# Editing an antibody against a Listeria immunoglobulin-like domain

An isoleucine sits on one strand of our target, and in the starting design, loops of the antibody's light chain crowd around it. The target is an immunoglobulin-like domain-containing protein from Listeria seeligeri, and the binder is an antibody Fv, made of heavy and light variable domains.

Target sequence: MTTGTVLLDNRVATKLTANIYNLASDQTVSRQAGTDIACVKIYVNGELKRQTNVVDGAYGIYAKDVTTKVSDEVVIVGYSSQGYECNCVIVPVSNEV

Starting design: VH: EVQLVESGGGLVQPGGSLRLSCAASGFDFDDSYMHWVRQAPGKGLEWVAYIIPEYDLTDYADSVKGRFTISADTSKNTAYLQMNSLRAEDTAVYYCSRTPLYLDWDESDIYWGQGTLVTVSS VL: DIQMTQSPSSLSASVGDRVTITCRASQAIHKLFAWYQQKPGKAPKLLIYAADKLESGVPSRFSGSGSGTDFTLTISSLQPEDFATYYCQSPYSRGTFGQGTKVEIK

A model of the two together, with the target as the first chain:
């Protein structure tokens, strides 16, 4: 590669996605994180609750103990290896059987 | 090009009903928050409800819970707001708005319609 | 629920003035934050998204800053077309708005 330089498309390198969290059936927020994202943190109602590393473009962060109401404001924030916030995603919370 | 076109506004008596429509094009309707936002005459903006069409996942402002129902028809790329038991304080311009489910910081992907007026008056 | 407290509620300014409007979220919202301009009879116009990113077509005299809970919109040199009402919003999920700031001619 050329250039390998390769400048990856920012949309791919900083991509961050999350499942919709169903209080009735889910235990983990998980999905994909782009190549610039080294770790993710979960914030609930503005407070940091937990973090985990990204492995092979994916993450999974346990959430059953930190979000309990559909009204909770849940955000996953992705950080680079140098500690910069790369992206974030809101996690909608549902409670459906 | 993106379009959001609201329709269905009008004059209605207290206790009446109206159904608003927001016809959308130019973006992925299923992977969206589709919002209704209203503005009473001379007042600020108030978020009313959203739907995520792919999951039929909804939420409402406390002021409209139990009276308003948001829905979507993905085959028509259209969101709806069914407004029942209307009150004078529901008088407002109602805007349809879209925000993306997944964020791409190179583009906002935030879109607004031009609004439709609902007047609740005897 | 996130509450957005916008300040001031109104201000008077002259063409050429530097104008600063602030907004505080009741809890951390990171960069999930936007500023809008609205003129009477028109839909809100997005100015700033992701707290500090300028929307396409918006003049560079507009800028945003902040992350977490405290956010600022700055107009570096006010122009005649900038007399309007400005709103802050966390635009994702429940979409909460500030109360608005009316910028008027002094």

Every structure and outcome here is a computer prediction, with nothing measured at the bench. Residues are numbered sequentially along each chain, not by an antibody scheme. A script chooses the edits, and each candidate is built on the best design so far.

## Light Y92T

Problem: Is light Y92T, in CDR-L3, good or bad for predicted binding?

Solution: Neither. Light Tyr92 rests on target Ile90, the isoleucine we began with, while threonine only grazes Ile90 and Glu73. Light Ser93 also leaves Ile90, but heavy Trp105 and light Lys31 find target Thr14 and Glu85, perhaps compensating. The starting design stays.

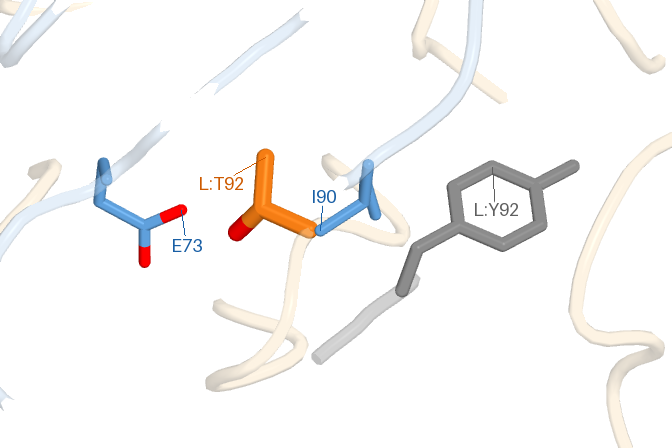
Light Y92T beside target Glu73 and Ile90, with the old side chain gray, the new one orange and target residues blue. Only one of the repeated predictions is pictured each time, with dashes for its possible hydrogen bonds; the text follows the consensus of the predictions, so the two can differ.

## Light L32V

Problem: How does light L32V, in CDR-L1, stack up against the best design so far?

Solution: Behind it in predicted binding. Light Leu32 spans a hydrophobic patch of target Val75, Cys88 and Ile90. Valine, a carbon shorter, reaches only Ile90, which suggests that length matters here. Leucine stays.

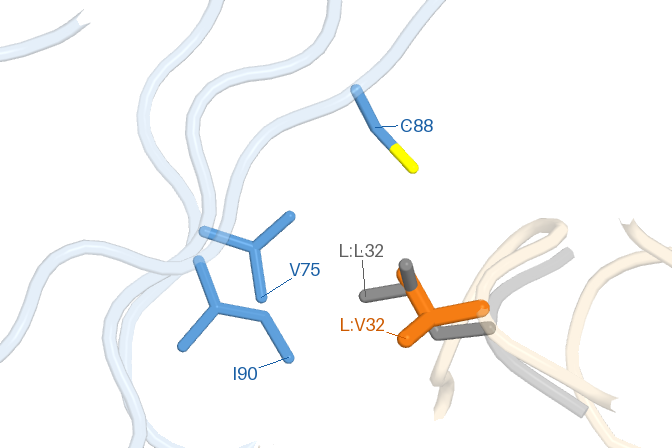
Light L32V with target Val75, Cys88 and Ile90.

## Heavy Y102L

Problem: Is predicted binding impaired by heavy Y102L, in CDR-H3?

Solution: Yes, impaired. Heavy Tyr102 lies against target Thr17 and hydrogen-bonds to Arg31. Leucine keeps the Thr17 contact but has no polar group for that bond, a plausible cost. The edit is dropped.

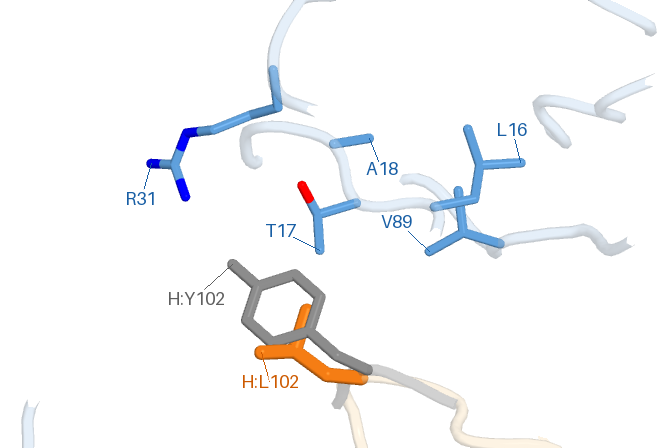
Heavy Y102L near target Thr17, Ala18 and Arg31.

## Light L32M and Y92F

Problem: Do light L32M and Y92F together leave binding intact?

Solution: No, they impair it in the model. Methionine still covers target Val75, Cys88 and Ile90, and phenylalanine still meets Ile90, although light His30 slips off Val75. The contacts explain little, and neither edit can be singled out. Both are dropped.

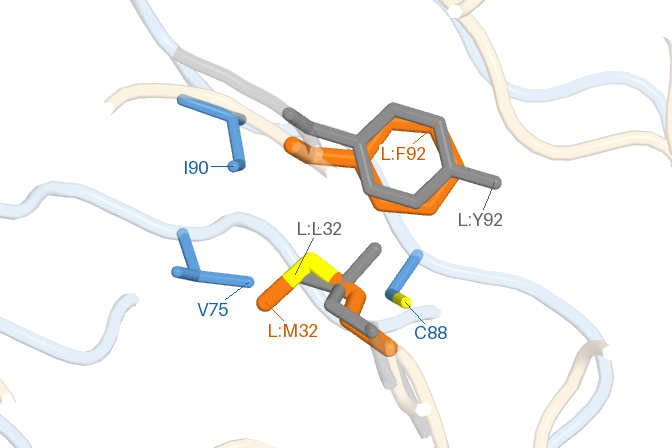
Light L32M and Y92F with target Val75, Cys88 and Ile90.

## Heavy L57V and Y102L

Problem: If we make heavy L57V, in CDR-H2, along with heavy Y102L, do we lose affinity?

Solution: Yes, predicted affinity falls. Heavy Leu57 touches target Ile20, Pro92 and Ser94, whereas valine keeps only Ser94. The bond from heavy position 102 to target Arg31 goes again. Since Y102L hurts by itself, valine's share is uncertain. Neither is kept.

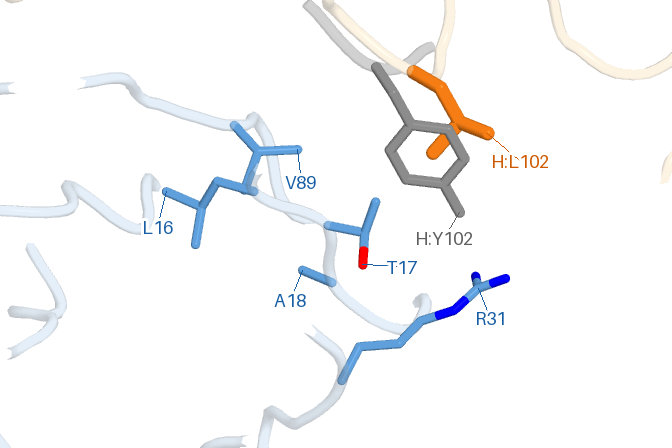
Heavy Y102L near target Thr17, Arg31 and Val89.

## Heavy I52S

Problem: Good or bad for binding: heavy I52S, in CDR-H2?

Solution: Neither, by the prediction. Heavy Ile52 sits against target Pro92, while the small, polar serine has no lasting contact. Light Ser93 also lets go of target Ile90. These contacts seem dispensable, but with nothing gained, isoleucine stays.

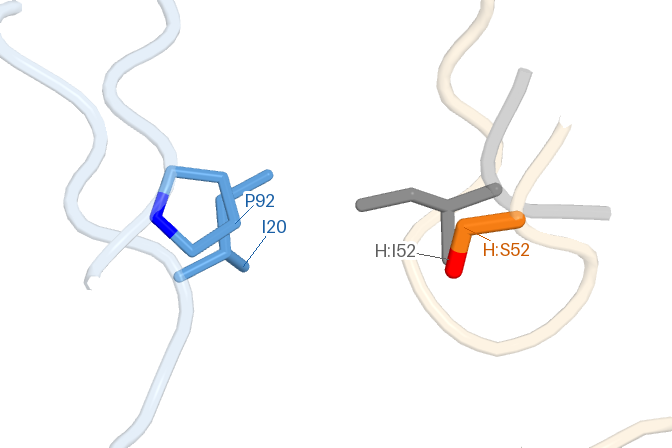
Heavy I52S near target Ile20 and Pro92.

## Heavy Y102L and L103F

Problem: How does heavy Y102L with L103F compare with the best design so far?

Solution: It trails in predicted binding. Heavy position 102 again loses target Arg31. Next door, heavy Leu103 makes a backbone hydrogen bond to target Asn87, which phenylalanine trades for contact with Val89. Y102L could account for the decline on its own. Both edits are dropped.

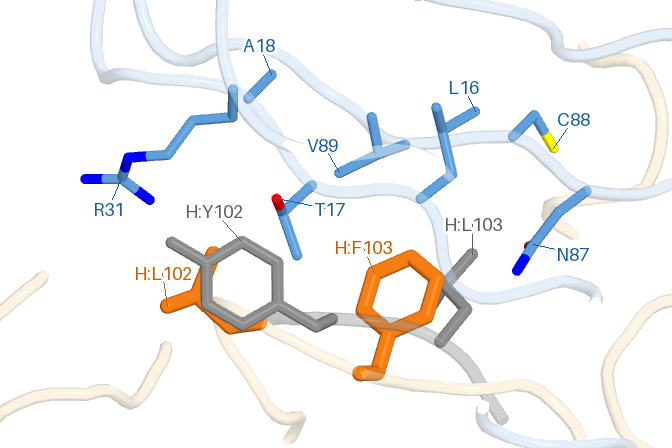
Heavy Y102L and L103F with target Thr17, Arg31, Asn87 and Val89.

## Heavy Y102V and light S93T

Problem: Is binding impaired by heavy Y102V plus light S93T?

Solution: Yes, it is predicted to weaken. Light Thr93 touches target Ile90 just as serine does. Heavy Val102 keeps target Thr17 but cannot bond to Arg31, echoing the leucine result, though this pair cannot isolate the cause. Neither carries forward.

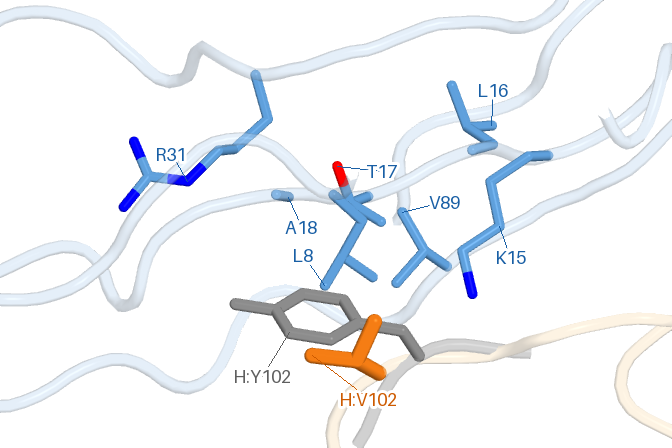
Heavy Y102V near target Thr17, Ala18 and Arg31.

## Heavy L103I

Problem: Does heavy L103I leave binding intact?

Solution: No, modelled binding suffers. The backbone bond to target Asn87 disappears, and isoleucine only brushes Asn87, Cys88 and Val89. It is leucine's size but branches closer to the backbone, which may shift how the loop meets this strand. Leucine stays.

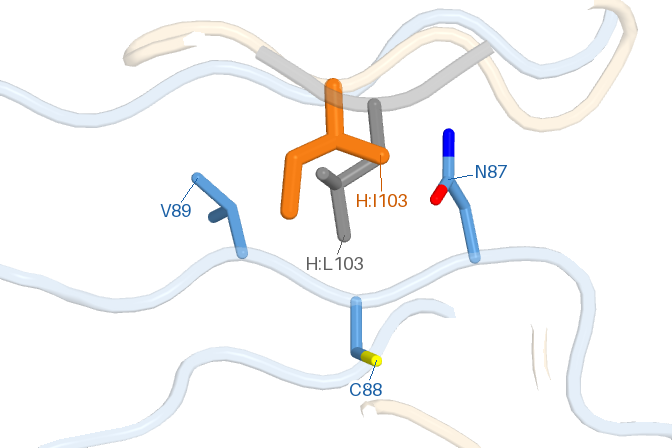
Heavy L103I beside target Asn87, Cys88 and Val89.

## Heavy L103F and D104L

Problem: If we make heavy L103F and D104L, do we lose affinity?

Solution: No, predicted affinity holds about level. This time heavy Phe103 keeps the backbone bond to target Asn87. Heavy Leu104 gives up aspartate's salt bridge to target Arg11, while heavy Trp105 picks up Thr14. The salt bridge looks expendable, but the pair offers no advance and is set aside.

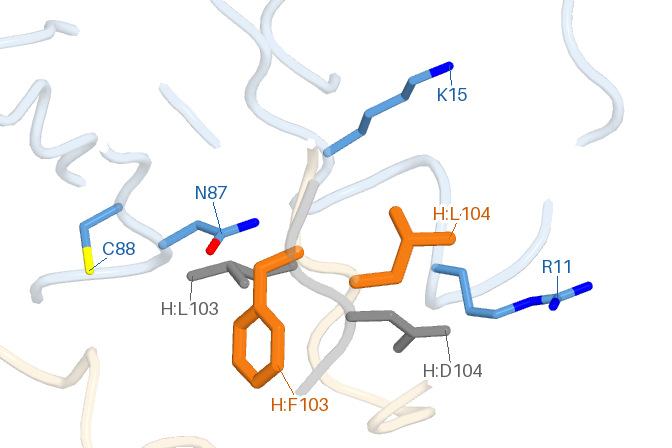
Heavy L103F and D104L with target Arg11, Asn87 and Cys88.

## Light P91L and Y92T

Problem: Are light P91L and Y92T, both in CDR-L3, good or bad for predicted binding?

Solution: Good. Light Pro91 has no stable contact, and leucine only skims target Ile90. Light Thr92 rests on target Glu73, instead of Ile90 as tyrosine does, and light Ser93 now hydrogen-bonds to Glu73 through both backbone and side chain. Light Asp1 also ends its close approach to that like charge. The gain comes despite heavy Tyr102 losing target Arg31 and heavy Leu57 losing Ile20.

Y92T alone is neutral, so P91L seems to matter, by itself or with its partner. Removing proline may free the loop to meet Glu73. This becomes the best design so far.

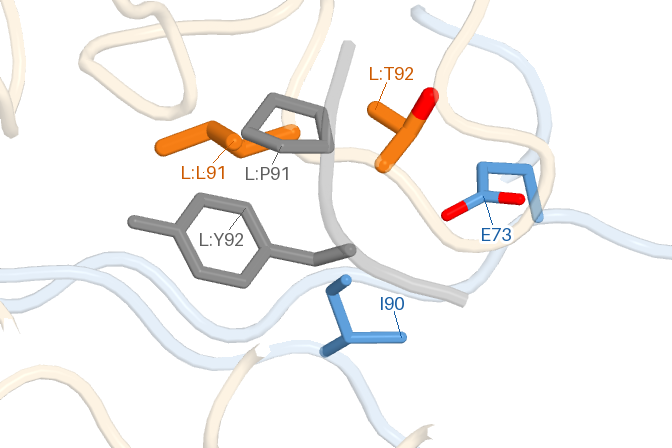
Light P91L and Y92T with target Glu73 and Ile90.

## Heavy T58A

Problem: How does heavy T58A, in CDR-H2, measure up to the best design so far?

Solution: It comes out ahead in predicted binding. Neither threonine nor alanine holds a contact with the target, and light Thr92 even loses target Glu73. The contacts do not explain this gain. The edit carries forward.

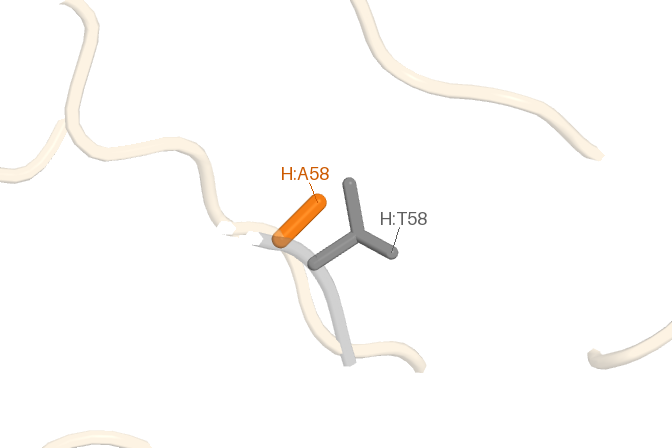
Heavy T58A, with no target residue close enough to draw.

## Heavy D104T

Problem: Is predicted binding impaired by heavy D104T?

Solution: No, it is preserved. Threonine still leans on target Arg11 but, being uncharged, forms no salt bridge. Again that bridge seems to add little, perhaps because water competes for both charges. Without a gain, aspartate stays.

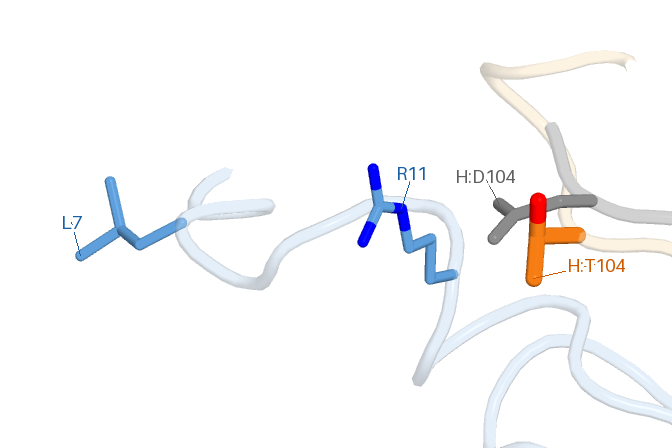
Heavy D104T near target Leu7 and Arg11.

## Heavy Y33T and light S93G

Problem: Do heavy Y33T, in CDR-H1, and light S93G leave binding intact?

Solution: No, predicted binding drops sharply. In the best design so far, heavy Tyr33 presses on target Ile90, a contact the shorter threonine loses. Light Gly93 keeps the backbone bond to target Glu73 but lacks serine's hydroxyl for the other. Either loss, or both, could be responsible, and both edits are dropped.

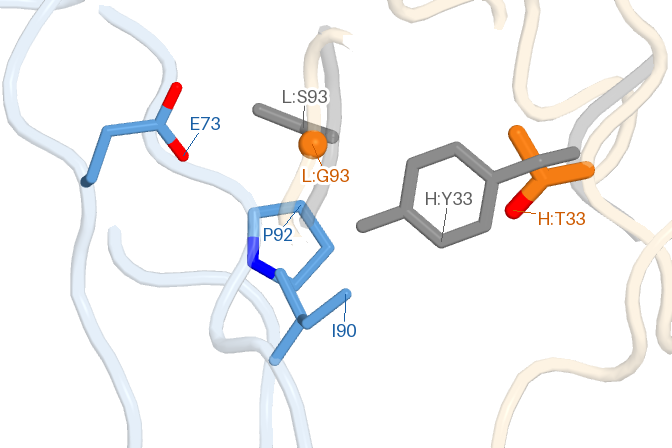
Heavy Y33T and light S93G with target Glu73, Ile90 and Pro92.

## Heavy L103V and light R94E

Problem: If we make heavy L103V and light R94E, do we lose affinity?

Solution: Yes, predicted affinity falls steeply. Heavy Val103 keeps the backbone bond to target Asn87. Light Arg94 just reaches target Glu73, and glutamate loses that touch while bringing a negative charge to the area. Repulsion is plausible, but so is a cost from valine, which branches like isoleucine. Neither is kept.

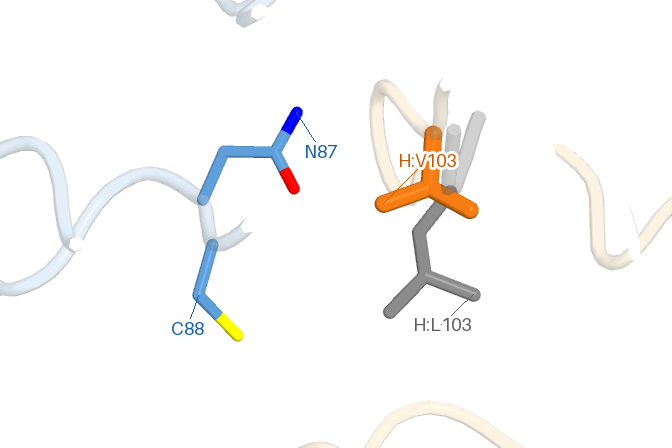
Heavy L103V beside target Asn87 and Cys88.

## Heavy Y55I

Problem: Good or bad for binding: heavy Y55I, in CDR-H2?

Solution: Bad, by a large predicted margin. Both side chains touch target Ile20, though heavy Leu57 now loses target Pro92. Tyrosine's broad ring may cover Ile20 better and support the loop, but the contacts only partly explain so large a drop. Tyrosine stays.

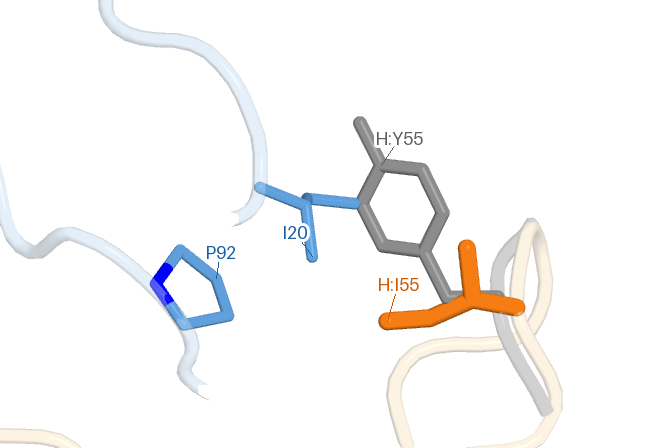
Heavy Y55I near target Ile20 and Pro92.

## Heavy L103P

Problem: How does heavy L103P stack up against the best design so far?

Solution: Ahead of it in predicted binding. Proline keeps the backbone bond to target Asn87 and adds contact with Val89, while heavy Trp105 regains a hydrogen bond to Asn87 and light Thr92 returns to Glu73. Heavy Asp104 leaves target Arg11, and light Leu32 leaves Ile90. Proline's rigid ring may hold CDR-H3 in a shape that suits the strand. The edit is kept.

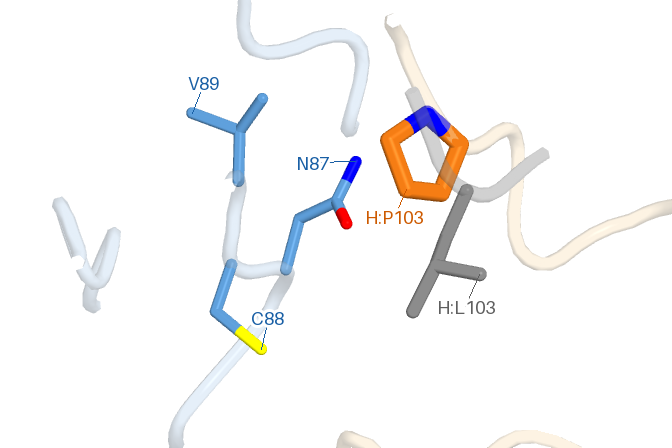
Heavy L103P beside target Asn87, Cys88 and Val89.

## The resulting design

The best design overall carries heavy T58A and L103P with light P91L and Y92T. It is predicted to bind far better than the start, and its modelled interface is confident.

Final design: VH: EVQLVESGGGLVQPGGSLRLSCAASGFDFDDSYMHWVRQAPGKGLEWVAYIIPEYDLADYADSVKGRFTISADTSKNTAYLQMNSLRAEDTAVYYCSRTPLYPDWDESDIYWGQGTLVTVSS VL: DIQMTQSPSSLSASVGDRVTITCRASQAIHKLFAWYQQKPGKAPKLLIYAADKLESGVPSRFSGSGSGTDFTLTISSLQPEDFATYYCQSLTSRGTFGQGTKVEIK

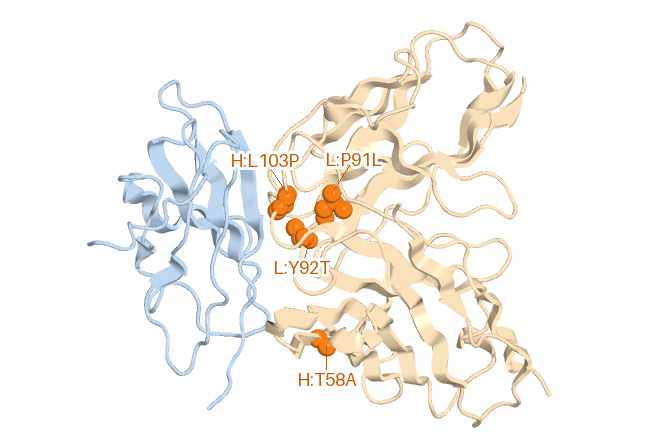
The whole final complex, with the target pale blue, the binder pale orange and side chains that differ from the start as orange spheres.

## What this target wants from a binder

The predictions favor a CDR-H3 that meets target Asn87, with proline at heavy 103 bonding through its backbone and heavy Trp105 alongside. They favor tyrosine at heavy 102, which in the final model touches target Thr17 and hydrogen-bonds to Arg31 and the Ala18 backbone. They also favor tyrosine at heavy 55 against target Ile20, and alanine at heavy 58 for reasons unclear.

On the light chain, they favor leucine at 32 over target Val75 and Cys88, beside His30 on Tyr43, Val75 and Val77. Target Glu73 appears to want hydrogen-bond donors, supplied by light Ser93 in a loop carrying Leu91 and Thr92.

The models argue against aliphatic replacements for heavy Tyr55 or Tyr102, isoleucine at heavy 103 and valine at light 32. With less certainty, since these edits come only in pairs, they warn against shrinking heavy Tyr33, stripping the hydroxyl from light Ser93 or making light 94 acidic. Heavy Ile52 and the salt bridge to target Arg11 appear negotiable.